The starting design was an 86-residue minibinder set against a DUF86 domain-containing protein from an Armatimonadota bacterium.

Target sequence: MARFNEELIAQRIAEIRQAVALLEPYARMSQQQFLTNREAVDAAKYRLLMGIESCAQVCSHLFSRLKGQAPDSIPSCFEQLSELGVVSAELAARLVQMARFRNMLVHRYQLVDDDRVYEIVQQSIQDWEAFIDNVQSFVEGYGYATPQE

Starting binder sequence: QDFEKEAHKLIKQYMELMAKGSKGDDDDDVFDFTEEDLKEFEELKKKFEELMEAIAKAGNPDLLEQFGPDFSFLVNMFLKFIAKNQ

This is the structural model for those sequences.
């Protein structure tokens, strides 16, 4: 059995890329255009949730296969991926912030700040592309070098 | 008859239902859904399915491609929360 389930990872990456594609029209809006379009704001919220959850599922898979246990939380998972060398500390910090925003979307949907949604849309596209690249590089490199510890 | 507006309305109702069952702001997904909440979820799920069927019958594959993943994702997420809290 391979160290990582590459089919699962590829499927989650496809979901992340779809979320990016669905968010791009909102990213191209000015902030004022976005904030005055209730449908765009509401759509962006659940599409962000979709992308964040797919990133979290990749994180959980990698962490579980590397550490032999489930991560304590989505934010701690992304933090641990930096320590495991999957992502940079800077990217991990932004993914942790995104994971905390995901918690607001799930638990406090009516309190979510629309200005904050716009900011996260702008940042998430870049961060998710970087996450995908880092995950693919890590998995590819790991498959050629089996750890002997 | 505006399929997009109805889709966004139903998705918003789903998001509000998840927040209604939430047990706080913690990093753990802890929910306490009442029997009424579960009935509301099933009604929303039926409305989503009826909407997707109507879009398919209208022959609009672009809208199916746009909203199908969103609905599937939200339904599966809610079902996971229900199973975890049984």
């Amino acid at each position: 059995m391979a160290r990582f389930n590459e089919e699962l990872i590829a499927q989650r990456i496809a979901e992340i890329r779809q979320a990016v594609a669905l968010l791009e029209p909102y990213a191209r809006m000015s902030q004022q255009q976005f904030l005055t379009n209730r449908e765009a704001v509401d759509a962006a919220k659940y599409r962000l949730l979709m992308g964040i959850e797919s990133c979290a599922q990749v994180c959980s898979h990698l962490f579980s296969r590397l550490k032999g246990q489930a991560p304590d939380s989505i934010p701690s998972c992304f933090e641990q991926l930096s320590e495991l060398g999957v992502v940079s500390a800077e990217l991990a910090a932004r993914l942790v912030q995104m994971a905390r925003f995901r918690n607001m979307l799930v638990h406090r949907y009516q309190l979510v700040d629309d200005d904050r949604v716009y900011e996260i849309v702008q940042q998430s596209i870049q961060d998710w592309e970087a996450f995908i690249d880092n995950v693919q590089s890590f998995v590819e490199g790991y498959g050629y070098a089996t750890p002997q510890e | 008859q505006d399929f997009e507006k109805e889709a966004h309305k139903l998705i918003k109702q789903y998001m509000e239902l998840m927040a209604k069952g939430s047990k706080g702001d913690d990093d753990d997904d802890v929910f306490d859904f009442t029997e009424e909440d579960l009935k509301e979820f099933e009604e929303l799920k039926k409305k989503f399915e009826e909407l997707m069927e109507a879009i398919a019958k209208a022959g609009n594959p672009d809208l199916l491609e746009q909203f199908g993943p969103d609905f599937s994702f939200l339904v599966n997420m809610f079902l996971k929360f229900i199973a975890k809290n049984q």

Every structure here was predicted, and every change in binding was scored by a computational model rather than measured.

The binder met a largely helical site with two helices and a loop. Its first helix laid His8, Ile11, Lys12 and Met15 along a target surface that included Asp42, Tyr46, Leu49 and Tyr109. The acidic loop that followed lay against the target's Arg102, Asn103, Val106 and His107, while the third helix covered target Arg47, Leu49, Met50 and Glu53. Each candidate was made from the best design so far, called the template.

The first candidate changed aspartate 26 to tyrosine in the loop and phenylalanine 81 to tryptophan in the third helix. Asp26 had grazed the target's Asn103 and His107, and Phe81 had rested on target Val106. The pair was inferior by the score and was dropped. Tyr26 made a backbone hydrogen bond to target Asn103 and lay against Met104, but Trp81 left Val106 and only brushed target Arg102. The larger ring may have fitted poorly, outweighing the new loop contacts.

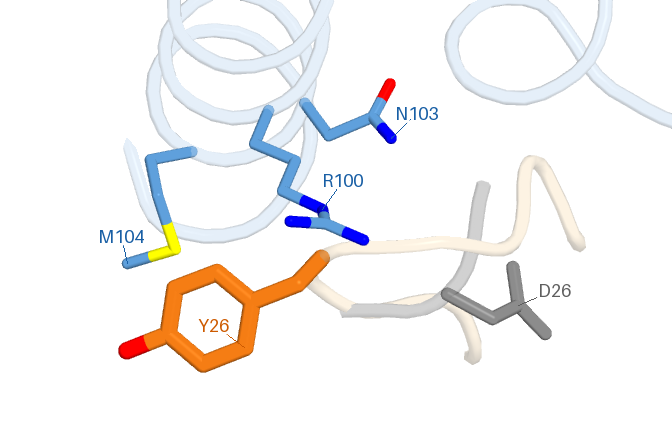
Aspartate 26 to tyrosine near target Arg100, Asn103 and Met104, with the old binder laid onto the new pose, the old side chain gray, the new one orange and target residues blue. Dashes in these pictures mark polar contacts in a single prediction; only those that persist from model to model count as bonds in the text.

Two loop substitutions came next, serine 22 to histidine and aspartate 25 to tryptophan. Ser22 had nestled against the target's His107 and hydrogen-bonded to it, whereas Asp25 had no steady partner. By the score, this candidate was inferior. His22 kept both contacts and added a hydrogen bond to target Arg108, and Trp25 hardly reached His107. These contacts did not explain the decline.

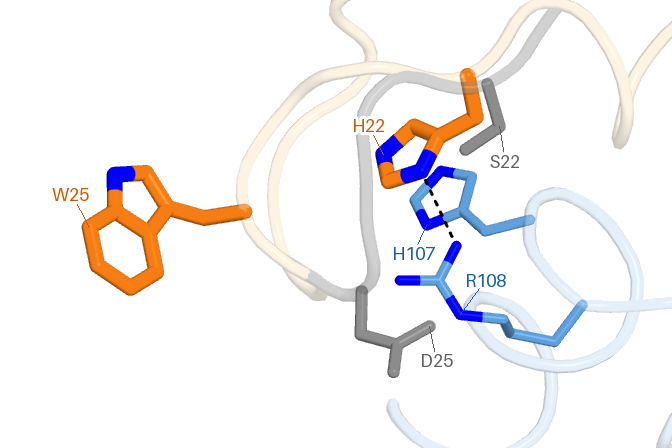
Serine 22 to histidine and aspartate 25 to tryptophan, beside target His107 and Arg108.

Serine 22 to histidine was then paired with aspartate 29 to histidine. Both original loop residues had hydrogen-bonded to the target's His107, and Asp29 had also formed a salt bridge with target Arg102. The result was far inferior by the score. The binder could not be placed reliably, leaving no contacts to read. Histidine cannot supply the negative charge that pairs with arginine, so losing the salt bridge was a plausible cause.

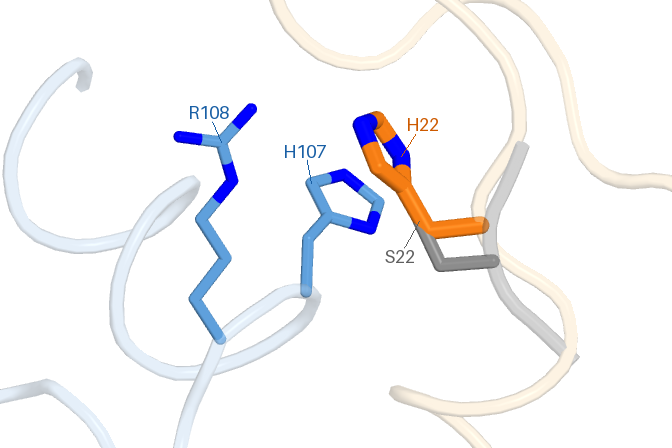
Serine 22 to histidine, with target His107 and Arg108.

In the third helix, a candidate changed glutamine 66 to methionine and phenylalanine 73 to asparagine. Gln66 had skimmed the target's Leu22 and Arg47, while Phe73 had pressed against target Leu49, Met50 and Glu53. It proved inferior by the score. Met66 stayed at the margin, and Asn73 retained only Met50. A small polar amide was probably a poor replacement for a ring covering a largely hydrophobic patch.

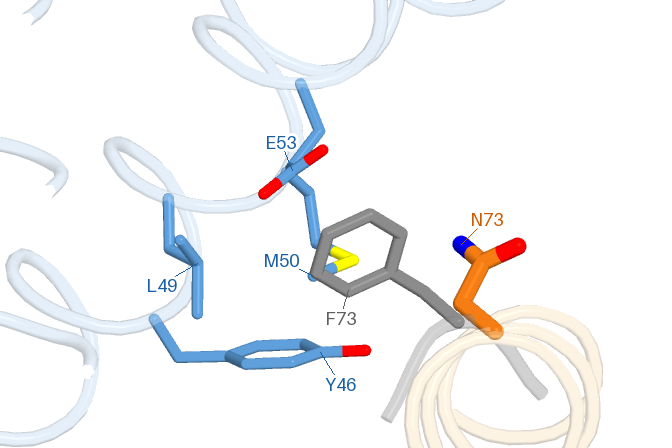
Phenylalanine 73 to asparagine, among target Tyr46, Leu49, Met50 and Glu53.

Alanine 19 to phenylalanine, in the first helix, was combined with aspartate 29 to tyrosine. Ala19 had lightly touched the target from Val106 to Tyr109, and Asp29 had held target Arg102 and His107. This candidate was far inferior by the score, and no dependable pose emerged. Removal of the charge at 29, crowding by a ring at 19, or both could have been responsible.

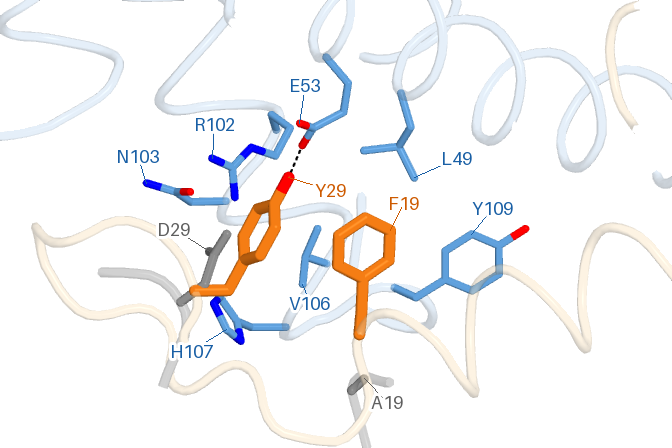
Aspartate 29 to tyrosine and alanine 19 to phenylalanine, with target residues including Arg102, Val106, His107 and Tyr109.

The next substitutions were glycine 24 to histidine in the loop and methionine 77 to isoleucine in the third helix. Gly24 had just reached the target's Arg108, and Met77 had lain across target Leu49 and Glu53. The score marked the candidate as inferior. His24 grazed target His107, while Ile77 gave up the methionine's packing for a faint touch on target Arg102. Isoleucine branches close to the backbone and may have fitted this helical site badly, or the loop may have missed glycine's flexibility.

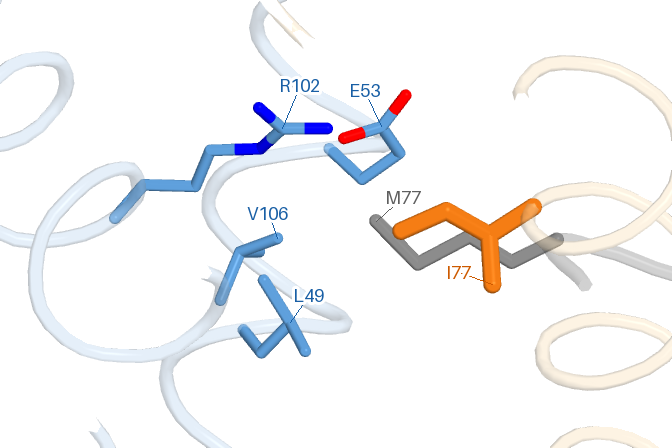
Methionine 77 to isoleucine, near target Leu49, Glu53, Arg102 and Val106.

Another loop candidate changed aspartate 27 to serine and phenylalanine 31 to tyrosine. Asp27 had hydrogen-bonded to the target's Asn103, and Phe31 had covered target Val106 and His107. By the score it was far inferior. Ser27 lost the hydrogen bond and Tyr31 kept only His107, although binder Asp29 drew against that histidine. The serine may have been too short, and the tyrosine hydroxyl may have been unwelcome beside a nonpolar valine.

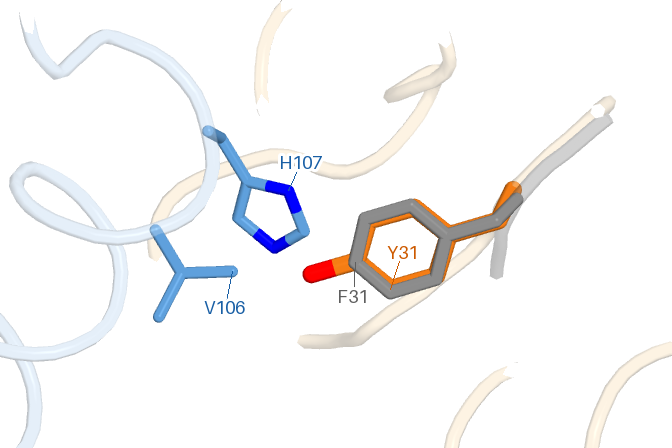
Phenylalanine 31 to tyrosine, beside target Val106 and His107.

Glutamate 65 to lysine and leucine 74 to aspartate altered the charges of the third helix. Glu65 had only brushed the target's Gln18, and Leu74 had no lasting target contact. The candidate came out far inferior by the score, with no trustworthy placement of the binder. The old contacts offered little explanation. Aspartate, which is charged and a poor helix former, may have unsettled the binder's own structure.

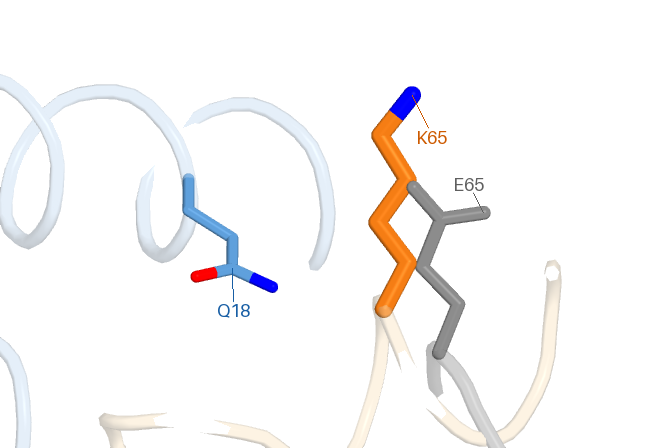
Glutamate 65 to lysine, with target Gln18.

In the same helix, aspartate 70 to alanine accompanied leucine 74 to glutamine. Asp70 had leaned on the target's Tyr46 and formed a salt bridge with its Arg47, while Leu74 had lacked a regular partner. The candidate was about level by the score, so the template stayed. Both new residues met target Tyr46, and Ala70 made a backbone hydrogen bond to it. Elsewhere, binder Asp29 settled against target His107, but binder His8 lost its hydrogen bond to Tyr46 and Met77 parted from target Glu53. Gains may have offset losses, or the salt bridge may have been worth little.

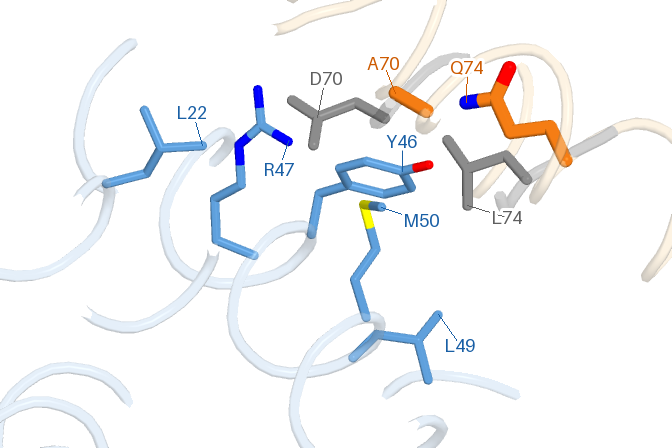
Aspartate 70 to alanine and leucine 74 to glutamine, near target Tyr46, Arg47, Leu49 and Met50.

On the first helix, a candidate changed lysine 5 to alanine and glutamate 16 to tryptophan. Lys5 had lain against the target's Glu39, and Glu16 against target Tyr109 and Gln110. It was superior by the score, and both substitutions entered the template. Ala5 scarcely reached Glu39, while Trp16 kept the glutamate's partners. The broad ring may have covered them better, or alanine may have steadied the helix, but neither effect was isolated.

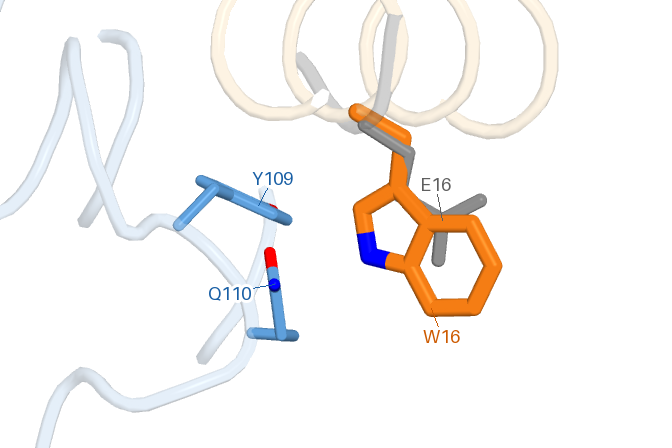
Glutamate 16 to tryptophan, beside target Tyr109 and Gln110.

Aspartate 26 to proline and aspartate 70 to serine followed. In this template Asp26 had grazed the target's Asn103 and His107, and Asp70 had paired with target Arg47 and rested on Met50. The score rated the candidate superior, making it the template. Pro26 fitted against target Asn103, His107 and Arg108, while Ser70 kept Met50 without the salt bridge. Binder Gly24 and Glu65 gained backbone hydrogen bonds to target Arg108 and Gln18, respectively, though binder Asp28 lost one to His107 and Phe81 left target Val106. Proline restricts the backbone and may have held the loop in a useful shape. The bridge to Arg47 again looked dispensable.

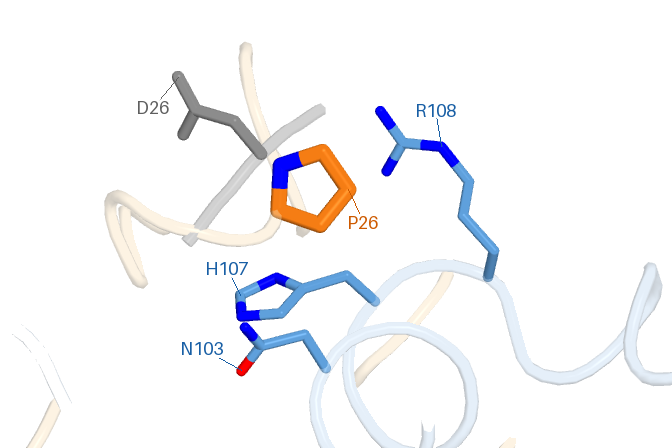
Aspartate 26 to proline, with target Asn103, His107 and Arg108.

The following candidate carried aspartate 29 to leucine and glutamate 65 to tyrosine. Asp29 had still engaged the target's Arg102 and His107, and Glu65 had its backbone hydrogen bond to target Gln18. It was far inferior by the score. Tyr65 preserved that bond, and Leu29 lay against target Asn103 and His107 but lost the aspartate's polar interactions. New hydrogen bonds elsewhere, to target Arg47 and Arg108, did not rescue it. Packing apparently could not replace the carboxylate at 29.

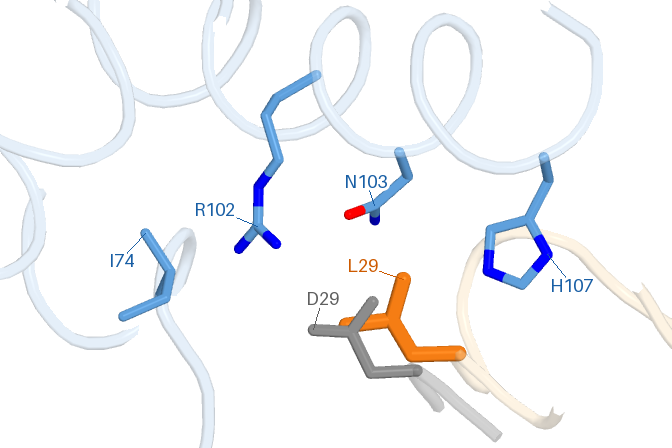
Aspartate 29 to leucine, among target Ile74, Arg102, Asn103 and His107.

A broader candidate changed lysine 12 to arginine, tryptophan 16 back to glutamate, aspartate 28 to lysine and methionine 77 to leucine. Lys12 had touched the target's Asp42 and Tyr109, forming a salt bridge with the former. Trp16 had covered target Tyr109 and Gln110, Met77 had met target Leu49, and Asp28 in the loop had no steady partner. The combination was superior by the score and became the template.

Arg12 kept the salt bridge, Glu16 kept Tyr109, Lys28 remained unengaged, and Leu77 only skimmed target Leu49 and Glu53. Binder Met15 gained target Leu105, binder Asp27 gained target Ser73, and binder Ser22 hydrogen-bonded to target Arg108. Meanwhile Pro26 left that arginine, and the backbone hydrogen bonds of Gly24 and Glu65 disappeared. The benefit may have come from this wider resettling, and no single substitution could be credited.

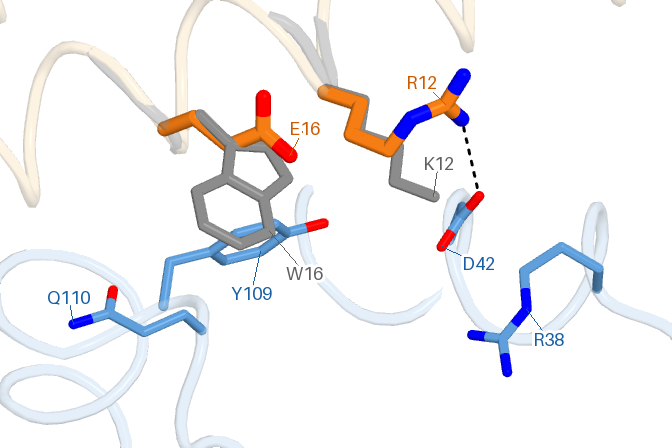
Lysine 12 to arginine and tryptophan 16 to glutamate, near target Arg38, Asp42, Tyr109 and Gln110.

Histidine 8 to tyrosine was then tried with phenylalanine 31 to tyrosine, proline 69 to glutamate and phenylalanine 81 to arginine. His8 had sat against the target's Glu39, Ala43 and Tyr46, hydrogen-bonding to the tyrosine. In this template both phenylalanines had touched target Val106, Phe31 had also met His107, and Pro69 in the third helix had grazed target Met50. The score placed the candidate as far inferior. Tyr8 kept Ala43 but hydrogen-bonded to target Arg47 instead, Tyr31 again lost Val106, and Glu69 found no partner. Arg81 brought its positive charge near target Arg102. Repulsion, an uncovered valine and the loss of Tyr46 could all have contributed.

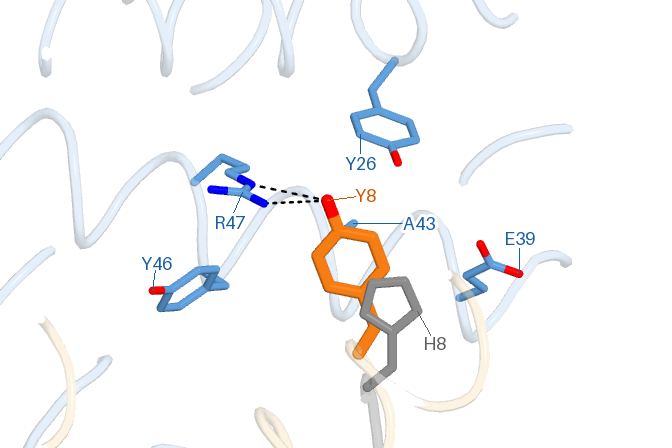
Histidine 8 to tyrosine, with target Tyr26, Glu39, Ala43, Tyr46 and Arg47.

Another candidate changed glutamate 4 to asparagine and histidine 8 to methionine in the first helix, and glycine 24 to methionine and aspartate 29 to asparagine in the loop. Glu4 had sat near the like charge of target Glu39, and His8 had engaged target Glu39, Ala43 and Tyr46. Gly24 had brushed target Arg108, and Asp29 had held target Arg102 and His107. By the score, the result was far inferior. Asn4 hydrogen-bonded to Glu39 and Met24 lay on Arg108, but Met8 left Tyr46, resting on target Asp42 and Ala43. Asn29 retained His107 without the salt bridge. Because asparagine resembles an uncharged aspartate, this again suggested that the charge mattered, though the other substitutions clouded the comparison.

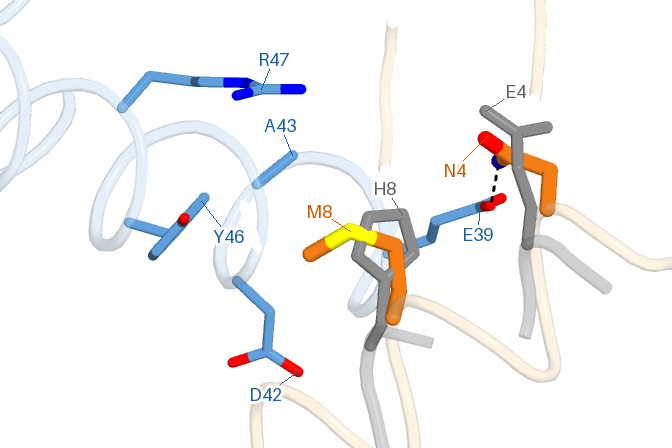
Histidine 8 to methionine and glutamate 4 to asparagine, near target Glu39, Asp42, Ala43, Tyr46 and Arg47.

Serine 22 to alanine was paired with proline 69 to isoleucine. Ser22 had hydrogen-bonded to the target's His107 and Arg108, while Pro69 had only just met target Met50. The candidate was inferior by the score. Ala22 still touched His107 but made neither hydrogen bond, Ile69 remained peripheral, and binder Met15 lost target Leu105. The missing hydroxyl was a likely contributor, though the earlier histidine result suggested that small size mattered here too.

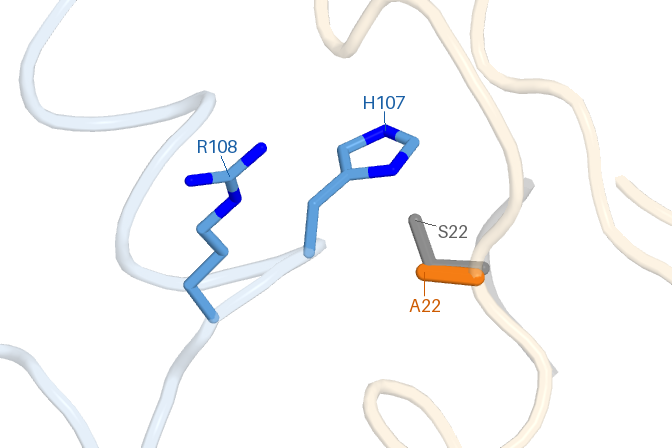
Serine 22 to alanine, beside target His107 and Arg108.

The best design was therefore the template that introduced Arg12. It carried lysine 5 to alanine, lysine 12 to arginine, aspartate 26 to proline, aspartate 28 to lysine, aspartate 70 to serine and methionine 77 to leucine. It was far superior to the start by the score, and its interface was predicted with confidence.

Final binder sequence: QDFEAEAHKLIRQYMELMAKGSKGDPDKDVFDFTEEDLKEFEELKKKFEELMEAIAKAGNPDLLEQFGPSFSFLVNLFLKFIAKNQ

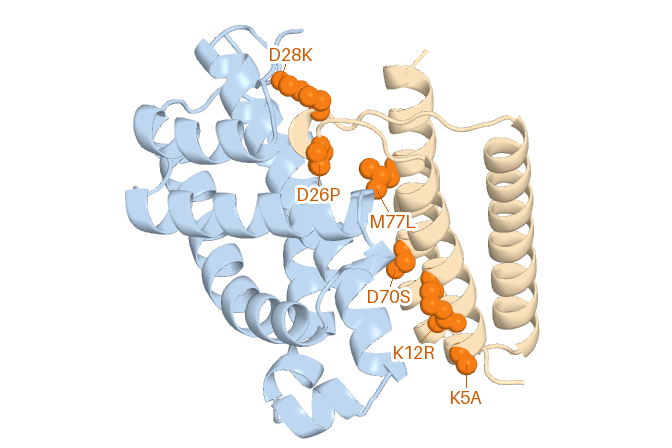
The whole final complex, with the target pale blue, the binder pale orange and side chains that differ from the start as orange spheres.

Because substitutions always came in groups, the lessons for single positions remained inferences. Most consistently, the predictions favored aspartate at binder position 29, facing the target's Arg102 and His107, since every candidate that replaced it was far inferior. Around it they favored a small hydrogen-bonding serine at 22, proline at 26, aspartate at 27 for target Asn103, and phenylalanines at 31 and 81 over target Val106. On the helices, they favored histidine at 8 against target Tyr46, a positive side chain at 12 for target Asp42, and hydrophobic cover from binder Met15 and Phe73 around target Leu49. Binder position 16 accepted glutamate or tryptophan, and 70 did not need its charge. The predictions argued against adding polar groups beside target Val106, a positive charge close to target Arg102, a small polar residue at binder position 73, or aspartate at 74. New contacts at the edges did not make up for losing the central ones.